# Redesigning an antibody against a glyoxalase-family protein

The target was a glyoxalase/fosfomycin resistance/dioxygenase domain-containing protein, or possibly a single domain of it.

Target sequence: MQADVFHLAYPIKDKEDTRLFYRDILGCSVGREAKNWIDFNFFGHQLSFHIRPDAFTGPSVTNDVDGKKVPVRHFGAVLDWQDWHVLRDRLVEFNIEFVIKPYIRFKGETGEQATMFFLDPSGNALEFKSFKDRSQIFAP

The site centred on the target stretch from V92 to P102, which mixes hydrophobic residues with acidic E93 and E97 and basic K101. Around it lay a helical patch (D17, L20, F21 and I25), the segment L119 to P121, and the segment D66 to K68.

The binder was an antibody Fv, with heavy and light chains each numbered sequentially rather than by an antibody scheme.

Starting sequence: VH: QITLKESGPTLVKPTQTLTLTCTFSGFSLPFEYVRASWIRQPPGKALEWLALIRKFFKNKNNPSLKSRLTVTKDTSKNQVVLTMTNMDPVDTATYYCARDYYNYIFDYWGQGTLVTVSS VL: DIQMTQSPSSLSTSVGDRVTITCRASQGIGTDLAWYQQKPGKAPKLLIYEASTLQSGVASRFSGSGSGTDFTFTISSLQPEDVATYFCQQDYTLPATFGQGTKLEIK

Co-folded model of the target and the binder:
């Protein structure tokens, strides 16, 4: 059994800052919305946000990823190689601050992959990956 | 082409508050997205990063000066303002504003303004 | 804070010579290193970022290499207009920190 659309929900601090970031910078269309929540079409998946500033008052738990402290809780998408580079260029154009700057791991090797990490306006962590050879996404 | 220009007093007495303004022009990015830093250089010494202002996150100050620094942005005037309290002769330096680009890389700088702190 | 240490502190050499300046970080910083040129009375100018990437509009005689803690800046053939102070800067974490600089002069 394979799911057609992944569903994910996260807290946010401010709905208009979130709309600006996801709709206008990332290119995600807005789904349903109400006073205290907003949905996005997040690269073909359903991303739901609820306004809960209190979710951001505690300490952040991080892992060491490529020498950087990355929040354990993060989400994103695996994009086609070309689409990943288009998104990278757009994020740089909008001067987005990266946790892990865009770079290529295992360049020239079978497992060659691109990655970048950044935060949304609420501090939620996003990772976008791409594999030069898409058969490698689930490779052991 | 982006240009930055610092303005403010060149002479300040000890204990006074310094206010410096950085005016941006020629940028293509909406000003609210422009990240900026203040950086100083005491005569004959290394550059010292002071503070960063950005849109989505709290500003960041150099911990050694944390309580003395305030950075604000006036989007209607395309300006970033540094306020530094309790000035001391050791704070005599050339003060620069710079565009913070691609995570703390400074690709465009103002010409700098020398601020002398003496009684 | 990450300390950046440059070597040498000053260098005097001839036009056409190869110039090498090193920079050492007090901890691993990956390739998060930039090089700047500063002429007397002027603002710094970005030459190289991400250790080895040449900024647009910068002459190809300038280059950089290294990763981790040890980094090298090279001018392949010194020109008269290259007389300046050169310094590195880590952009791995805040506070951003700068090397003390290397003053380059012509013999």
């Amino acid at each position: 059994m394979q799911a057609d659309v992944f569903h994910l929900a996260y807290p946010i601090k401010d709905k208009e800052d979130t709309r600006l970031f996801y709709r206008d910078i990332l290119g995600c269309s807005v789904g349903r919305e109400a006073k205290n929540w907003i949905d996005f079409n997040f690269f073909g998946h359903q991303l739901s946000f609820h306004i809960r500033p209190d979710a951001f008052t505690g300490p952040s738990v991080t892992n060491d990823v490529d020498g950087k402290k990355v929040p354990v809780r993060h989400f994103g998408a695996v994009l086609d190689w070309q689409d990943w580079h288009v998104l990278r260029d757009r994020l740089v154009e909008f001067n987005i601050e990266f946790v892990i700057k865009p770079y290529i791991r295992f360049k020239g090797e079978t497992g060659e992959q691109a990655t970048m990490f950044f935060l949304d306006p609420s501090g939620n962590a996003l990772e976008f990956k791409s594999f030069k050879d898409r058969s490698q996404i689930f490779a052991p | 082409q982006i240009t930055l220009k610092e303005s403010g007093p060149t002479l300040v007495k000890p204990t006074q508050t310094l206010t410096l303004t950085c005016t941006f022009s020629g940028f293509s990015l909406p000003f609210e997205y422009v990240r900026a830093s203040w950086i100083r250089q005491p005569p004959g010494k290394a550059l010292e990063w002071l503070a960063l202002i950005r849109k989505f996150f709290k500003n960041k100050n150099n911990p050694s000066l944390k309580s003395r620094l305030t950075v604000t942005k006036d989007t209607s005037k395309n300006q970033v303002v540094l306020t530094m309290t309790n000035m001391d002769p050791v704070d005599t330096a050339t003060y620069y504003c710079a565009r913070d680009y691609y995570n703390y890389i400074f690709d465009y700088w103002g010409q700098g303004t020398l601020v002398t702190v003496s009684s | 804070d990450i300390q950046m240490t440059q070597s040498p502190s000053s260098l005097s050499t001839s036009v056409g010579d190869r110039v090498t300046i090193t920079c050492r970080a007090s901890q691993g910083i990956g390739t998060d290193l930039a090089w700047y040129q500063q002429k007397p009375g002027k603002a710094p100018k970005l030459l190289i970022y991400e250790a080895s990437t040449l900024q647009s509009g910068v002459a190809s005689r300038f280059s950089g290499s290294g990763s981790g803690t040890d980094f090298t800046f090279t001018i392949s053939s010194l020109q008269p207009e290259d007389v300046a102070t050169y310094f590195c800067q880590q952009d791995y974490t805040l506070p951003a920190t700068f090397g003390q600089g290397t003053k380059l002069e012509i013999k």

The heavy CDR loops covered most of the site, while the light chain reached target G67, K68 and K101. Each variant was compared with the parent sequence, meaning the best design at that point. All structures and binding effects were computed, not measured, and may be mistaken.

## Heavy R54Y

Replacing heavy R54 with tyrosine weakened predicted binding. This CDR-H2 arginine had formed a salt bridge with target E97, whereas the tyrosine hydrogen-bonded to the backbone of target F94. Heavy K60 took over the pairing with E97 and heavy K55 paired with target D17, but heavy F57 lost contact with target D120 and P121. The substitute salt bridges apparently did not make up for the original arrangement.

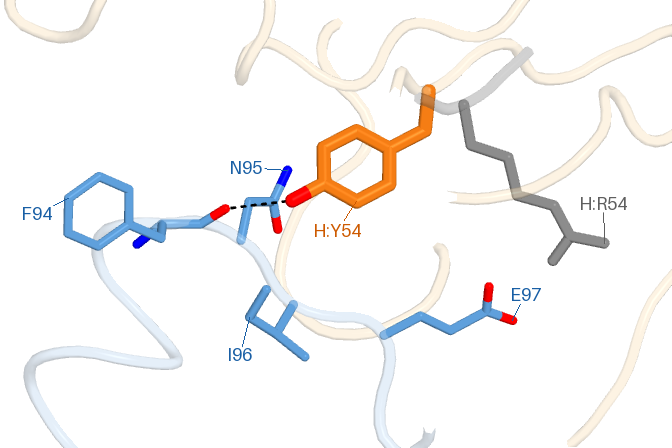
Heavy R54Y beside target F94, N95, I96 and E97, with the old side chain in gray, the new one in orange and target residues in blue. The close-ups each come from a single predicted structure, whose polar contacts are dashed; the discussion ignores those that don't recur across predictions.

## Heavy Y102Q

The heavy Y102Q variant had far lower predicted affinity. From CDR-H3, the tyrosine had rested against target V92, F98, K101 and P102, while its backbone hydrogen-bonded to target N95. The glutamine could not be placed reliably, so its contacts were unknown. A flexible polar side chain was probably a poor stand-in for a broad ring on this surface.

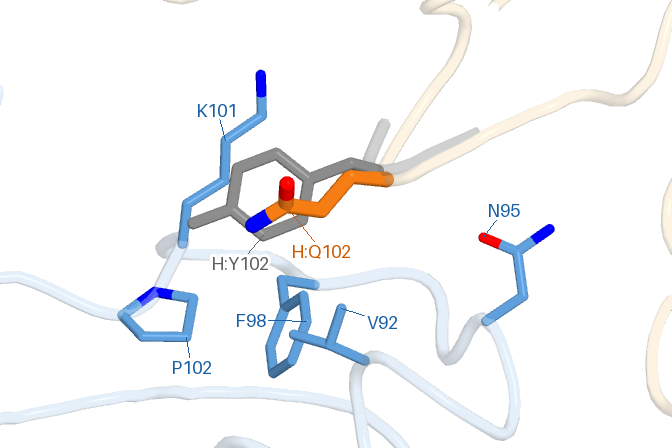
Heavy Y102Q with target V92, N95, F98, K101 and P102.

## Heavy L29I

With heavy L29I in CDR-H1, predicted binding was stronger. Both isomers lay against target E93 and F94. Elsewhere, heavy F56 reached target D17, heavy Y33 and F56 left target L20, and heavy Y102 traded its hydrogen bond with target N95 for one to the backbone of target P102. Isoleucine's branching may have fitted better, though the contacts offered no clear explanation. This variant became the parent sequence.

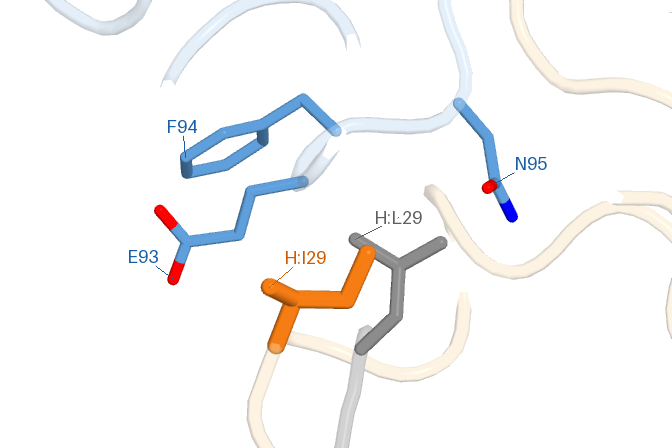
Heavy L29I next to target E93, F94 and N95.

## Heavy F57L

Heavy F57L underperformed the new parent sequence in silico. The CDR-H2 phenylalanine had lain across target L119, D120 and P121, but leucine only grazed target E97 and D120. Neighbouring heavy F56 also shifted, gaining target I96 and losing D17. Hydrophobicity alone seemed insufficient here, perhaps because covering this segment required the reach and flat face of a ring.

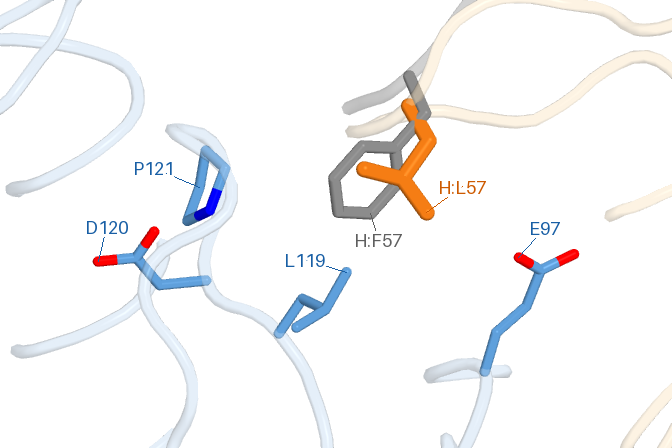
Heavy F57L with target E97, L119, D120 and P121.

## Heavy F56E and light Y92W

Combining heavy F56E with light Y92W lowered predicted affinity. Heavy F56 had nestled among target D17, F21, I25 and P121, while the glutamate merely brushed target D120. Light W92 contacted target D66, G67 and K68, keeping the backbone hydrogen bond to K68 but losing the bond to G67. CDR-H1 rearranged too, bringing heavy E32 near the like-charged target D17.

Putting a carboxylate into a hydrophobic patch with acidic edges was a plausible cause, but this variant could not separate the replacements.

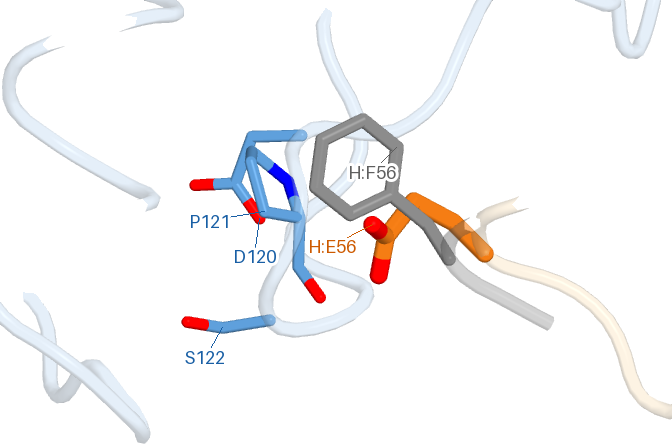
Heavy F56E near target D120, P121 and S122, with the old binder superimposed on the new pose.

## Heavy Y33F and heavy R35K

Predicted binding was weaker when heavy Y33F and R35K were made together. Heavy F33 kept the tyrosine's contacts with target I25 and F94 and added L20. Heavy K35 preserved the arginine's salt bridge with target E97 and its hydrogen bond to the backbone of target N95, but no longer fitted closely against E97. Lysine carries arginine's charge without its flat guanidinium group, which might have mattered, although either replacement could have been responsible on this evidence alone.

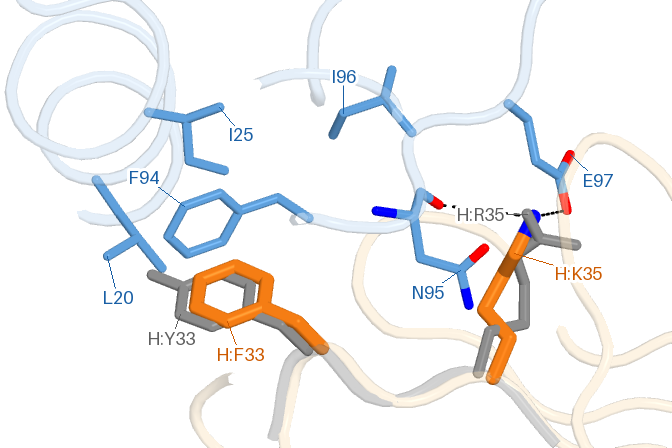
Heavy Y33F and R35K with target L20, I25 and F94 through E97.

## Heavy I29F

Heavy I29F made predicted binding much weaker. Where isoleucine had sat against target E93 and F94, phenylalanine made only glancing contact with E93. The losses spread: heavy R35 gave up its salt bridge with target E97, heavy F56 left target I25, and heavy F57 left target D120. The larger ring probably did not fit and disturbed the surrounding loops.

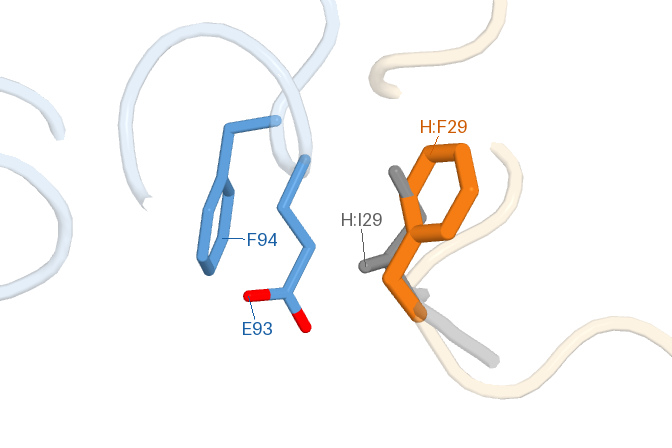
Heavy I29F beside target E93 and F94.

## Heavy N103V

Predicted affinity was far lower for heavy N103V. Valine still touched target E97, F98 and K101, but it lacked the amide with which asparagine had hydrogen-bonded to the backbone of F98. The salt bridge between heavy R35 and target E97 also disappeared, as did the contact between heavy Y102 and target F98. Covering a polar backbone group without offering it a partner is generally costly, and that may have happened here.

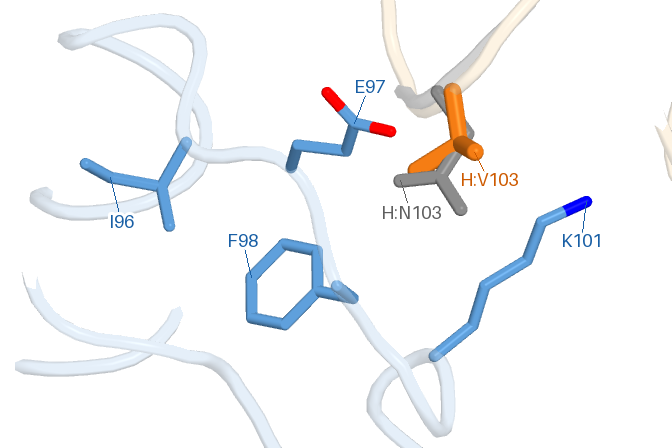
Heavy N103V with target I96, E97, F98 and K101.

## Heavy F56D

The single replacement heavy F56D underperformed in silico. Of the ring's contacts with target D17, F21, I25 and P121, aspartate retained just a faint touch on P121. Heavy Y33 moved from target F94 toward L20 and I96, and heavy R35 lost its salt bridge with target E97. Together with the earlier glutamate variant, this suggested that an acidic side chain was poorly matched to this largely nonpolar patch.

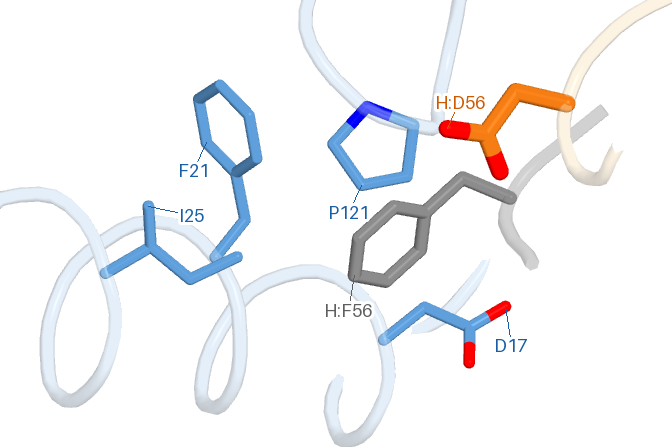
Heavy F56D with target D17, F21, I25 and P121.

## Heavy Y33F

On its own, heavy Y33F left predicted binding essentially unchanged. The ring again met target L20 as well as I25 and F94, so the tyrosine hydroxyl appeared dispensable. This pointed to heavy R35K as the likely liability in the earlier pair. The parent sequence stayed as it was, carrying only heavy L29I.

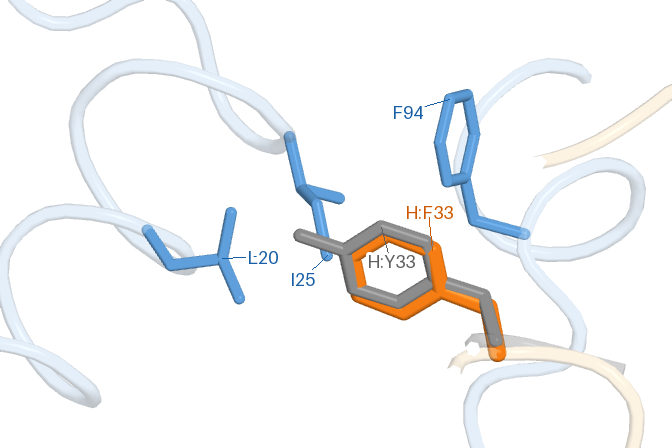
Heavy Y33F next to target L20, I25 and F94.

## Heavy L52I and heavy F57I

A variant with both heavy L52I and F57I showed lower predicted affinity. Neither side chain at heavy position 52 made lasting contact with the target. Heavy I57 leaned on target E97, leaving the L119 to P121 segment that phenylalanine had covered, and heavy K55 gained a salt bridge with target D17. The resemblance to heavy F57L made the missing ring a likely explanation, though an indirect effect of heavy L52I remained possible.

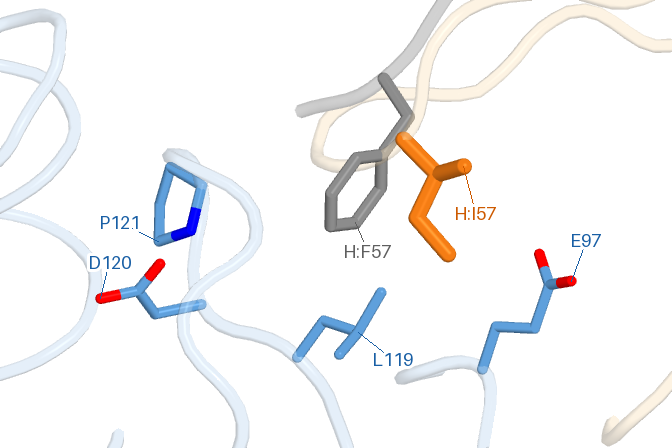
Heavy F57I with target E97, L119, D120 and P121.

## Heavy I29W

Heavy I29W underperformed by a wide margin in silico. Tryptophan lost the isoleucine's hold on target E93 and F94 and found no stable contact in exchange. Heavy Y33 also left target I25, and the salt bridge from heavy R35 to target E97 broke. As with phenylalanine, a bulky aromatic seemed unable to occupy a position suited to a compact aliphatic residue.

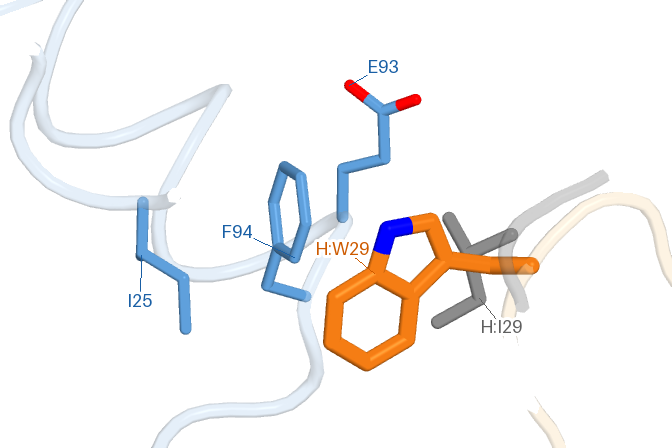
Heavy I29W with target I25, E93 and F94.

## Heavy V34I and light Y92F

Together, heavy V34I and light Y92F gave higher predicted affinity. Heavy position 34 only skimmed target N95, before and after. Light F92 lay against target G67 and K68 without the hydrogen bonds the tyrosine had made to them. Meanwhile, the backbone of heavy R35 gained a hydrogen bond to target N95, and heavy Y102 lost contact with target F98.

Isoleucine may have adjusted CDR-H1, or phenylalanine may have sat more comfortably, but neither was tested alone. Both joined heavy L29I in the parent sequence.

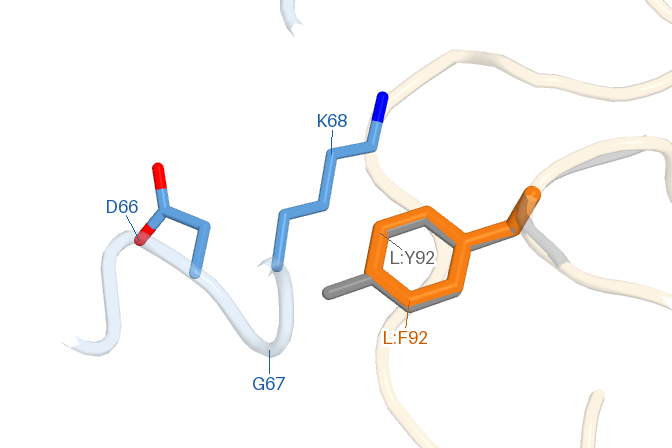
Light Y92F beside target D66, G67 and K68.

## Heavy D100T

Heavy D100T outperformed that parent sequence in silico. Aspartate and threonine both hydrogen-bonded to target N95 through their backbone, so the differences lay elsewhere in CDR-H3. Heavy Y101 gained a hydrogen bond to the backbone of target V92 and heavy Y102 regained target F98, while heavy Y104 sat less closely against target E97. Threonine may have helped by reshaping the loop or by removing a negative charge near an acidic stretch of the target. The replacement was carried forward.

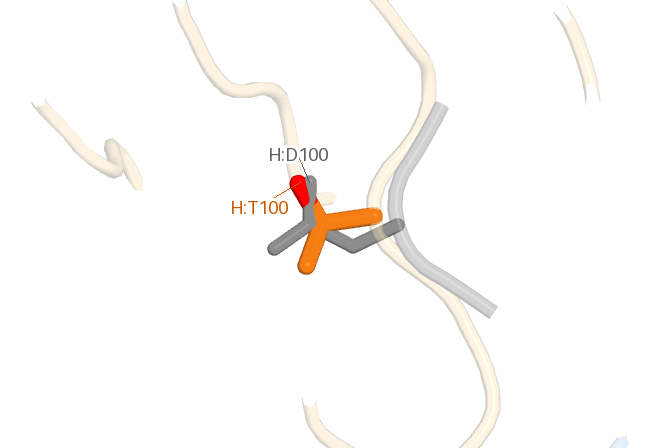
Heavy D100T, with no target residue near enough to be drawn.

## Heavy Y101F

Predicted affinity was about the same after heavy Y101F. Phenylalanine stayed against target V92 but could not hydrogen-bond to its backbone. Heavy R35 formed a salt bridge with target E97 and heavy Y104 settled against the same residue, possibly offsetting that loss. The parent sequence kept its tyrosine.

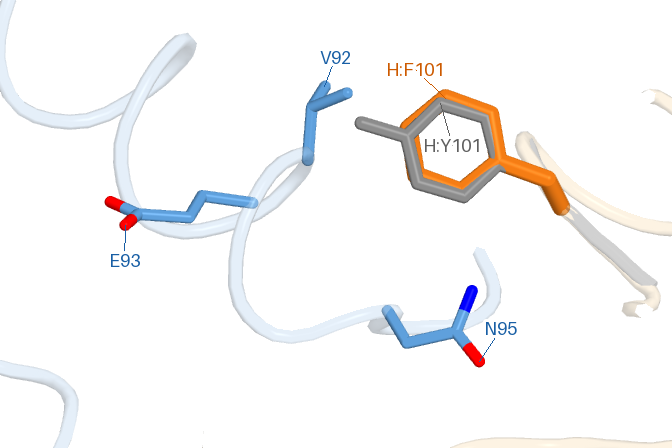
Heavy Y101F with target V92, E93 and N95.

## The resulting design

The best design carried heavy L29I, V34I and D100T together with light Y92F. Its predicted binding was far stronger than that of the starting antibody, and its interface was modelled with confidence.

Final sequence: VH: QITLKESGPTLVKPTQTLTLTCTFSGFSIPFEYIRASWIRQPPGKALEWLALIRKFFKNKNNPSLKSRLTVTKDTSKNQVVLTMTNMDPVDTATYYCARTYYNYIFDYWGQGTLVTVSS VL: DIQMTQSPSSLSTSVGDRVTITCRASQGIGTDLAWYQQKPGKAPKLLIYEASTLQSGVASRFSGSGSGTDFTFTISSLQPEDVATYFCQQDFTLPATFGQGTKLEIK

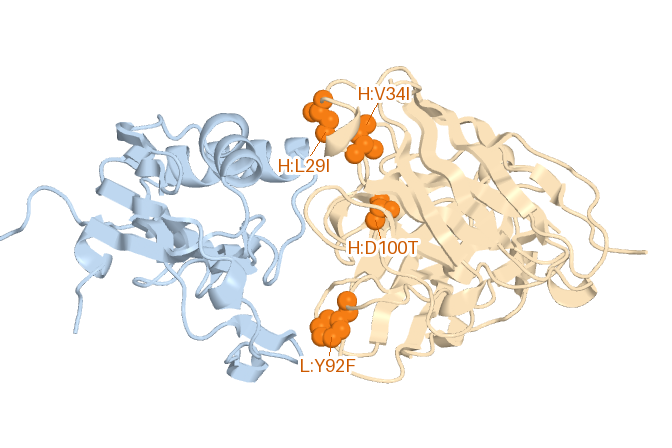
The whole final complex, with the target in pale blue, the binder in pale orange and side chains that differ from the start as orange spheres.

## What this target wanted from a binder

The predictions favored aromatic rings on the target's nonpolar surfaces: heavy F56 against target F21, I25 and P121, heavy F57 across target L119 to P121, and heavy Y102 among target V92, F98, K101 and P102. At heavy positions 33 and 101, tyrosine and phenylalanine served about equally. Heavy position 29 did best with a compact, branched isoleucine beside target E93 and F94.

Along the central stretch, the models favored polar partners. Heavy R35 and N103 hydrogen-bonded to the target backbone at N95 and F98, while heavy R54 and Y104 engaged target E97. Threonine was preferred to aspartate at heavy position 100. In the final model, light D32, E50 and D91 formed salt bridges with target K101, and light D32 also paired with target K68, although these acidic positions were never varied. Heavy I34 and light F92 were supported only as a pair.

The predictions argued against large aromatics at heavy 29, acids at heavy 56, aliphatic side chains at heavy 57, glutamine at heavy 102 and valine at heavy 103. They also favored keeping arginine over tyrosine at heavy 54, and probably over lysine at heavy 35, where positive charge alone did not appear to be enough.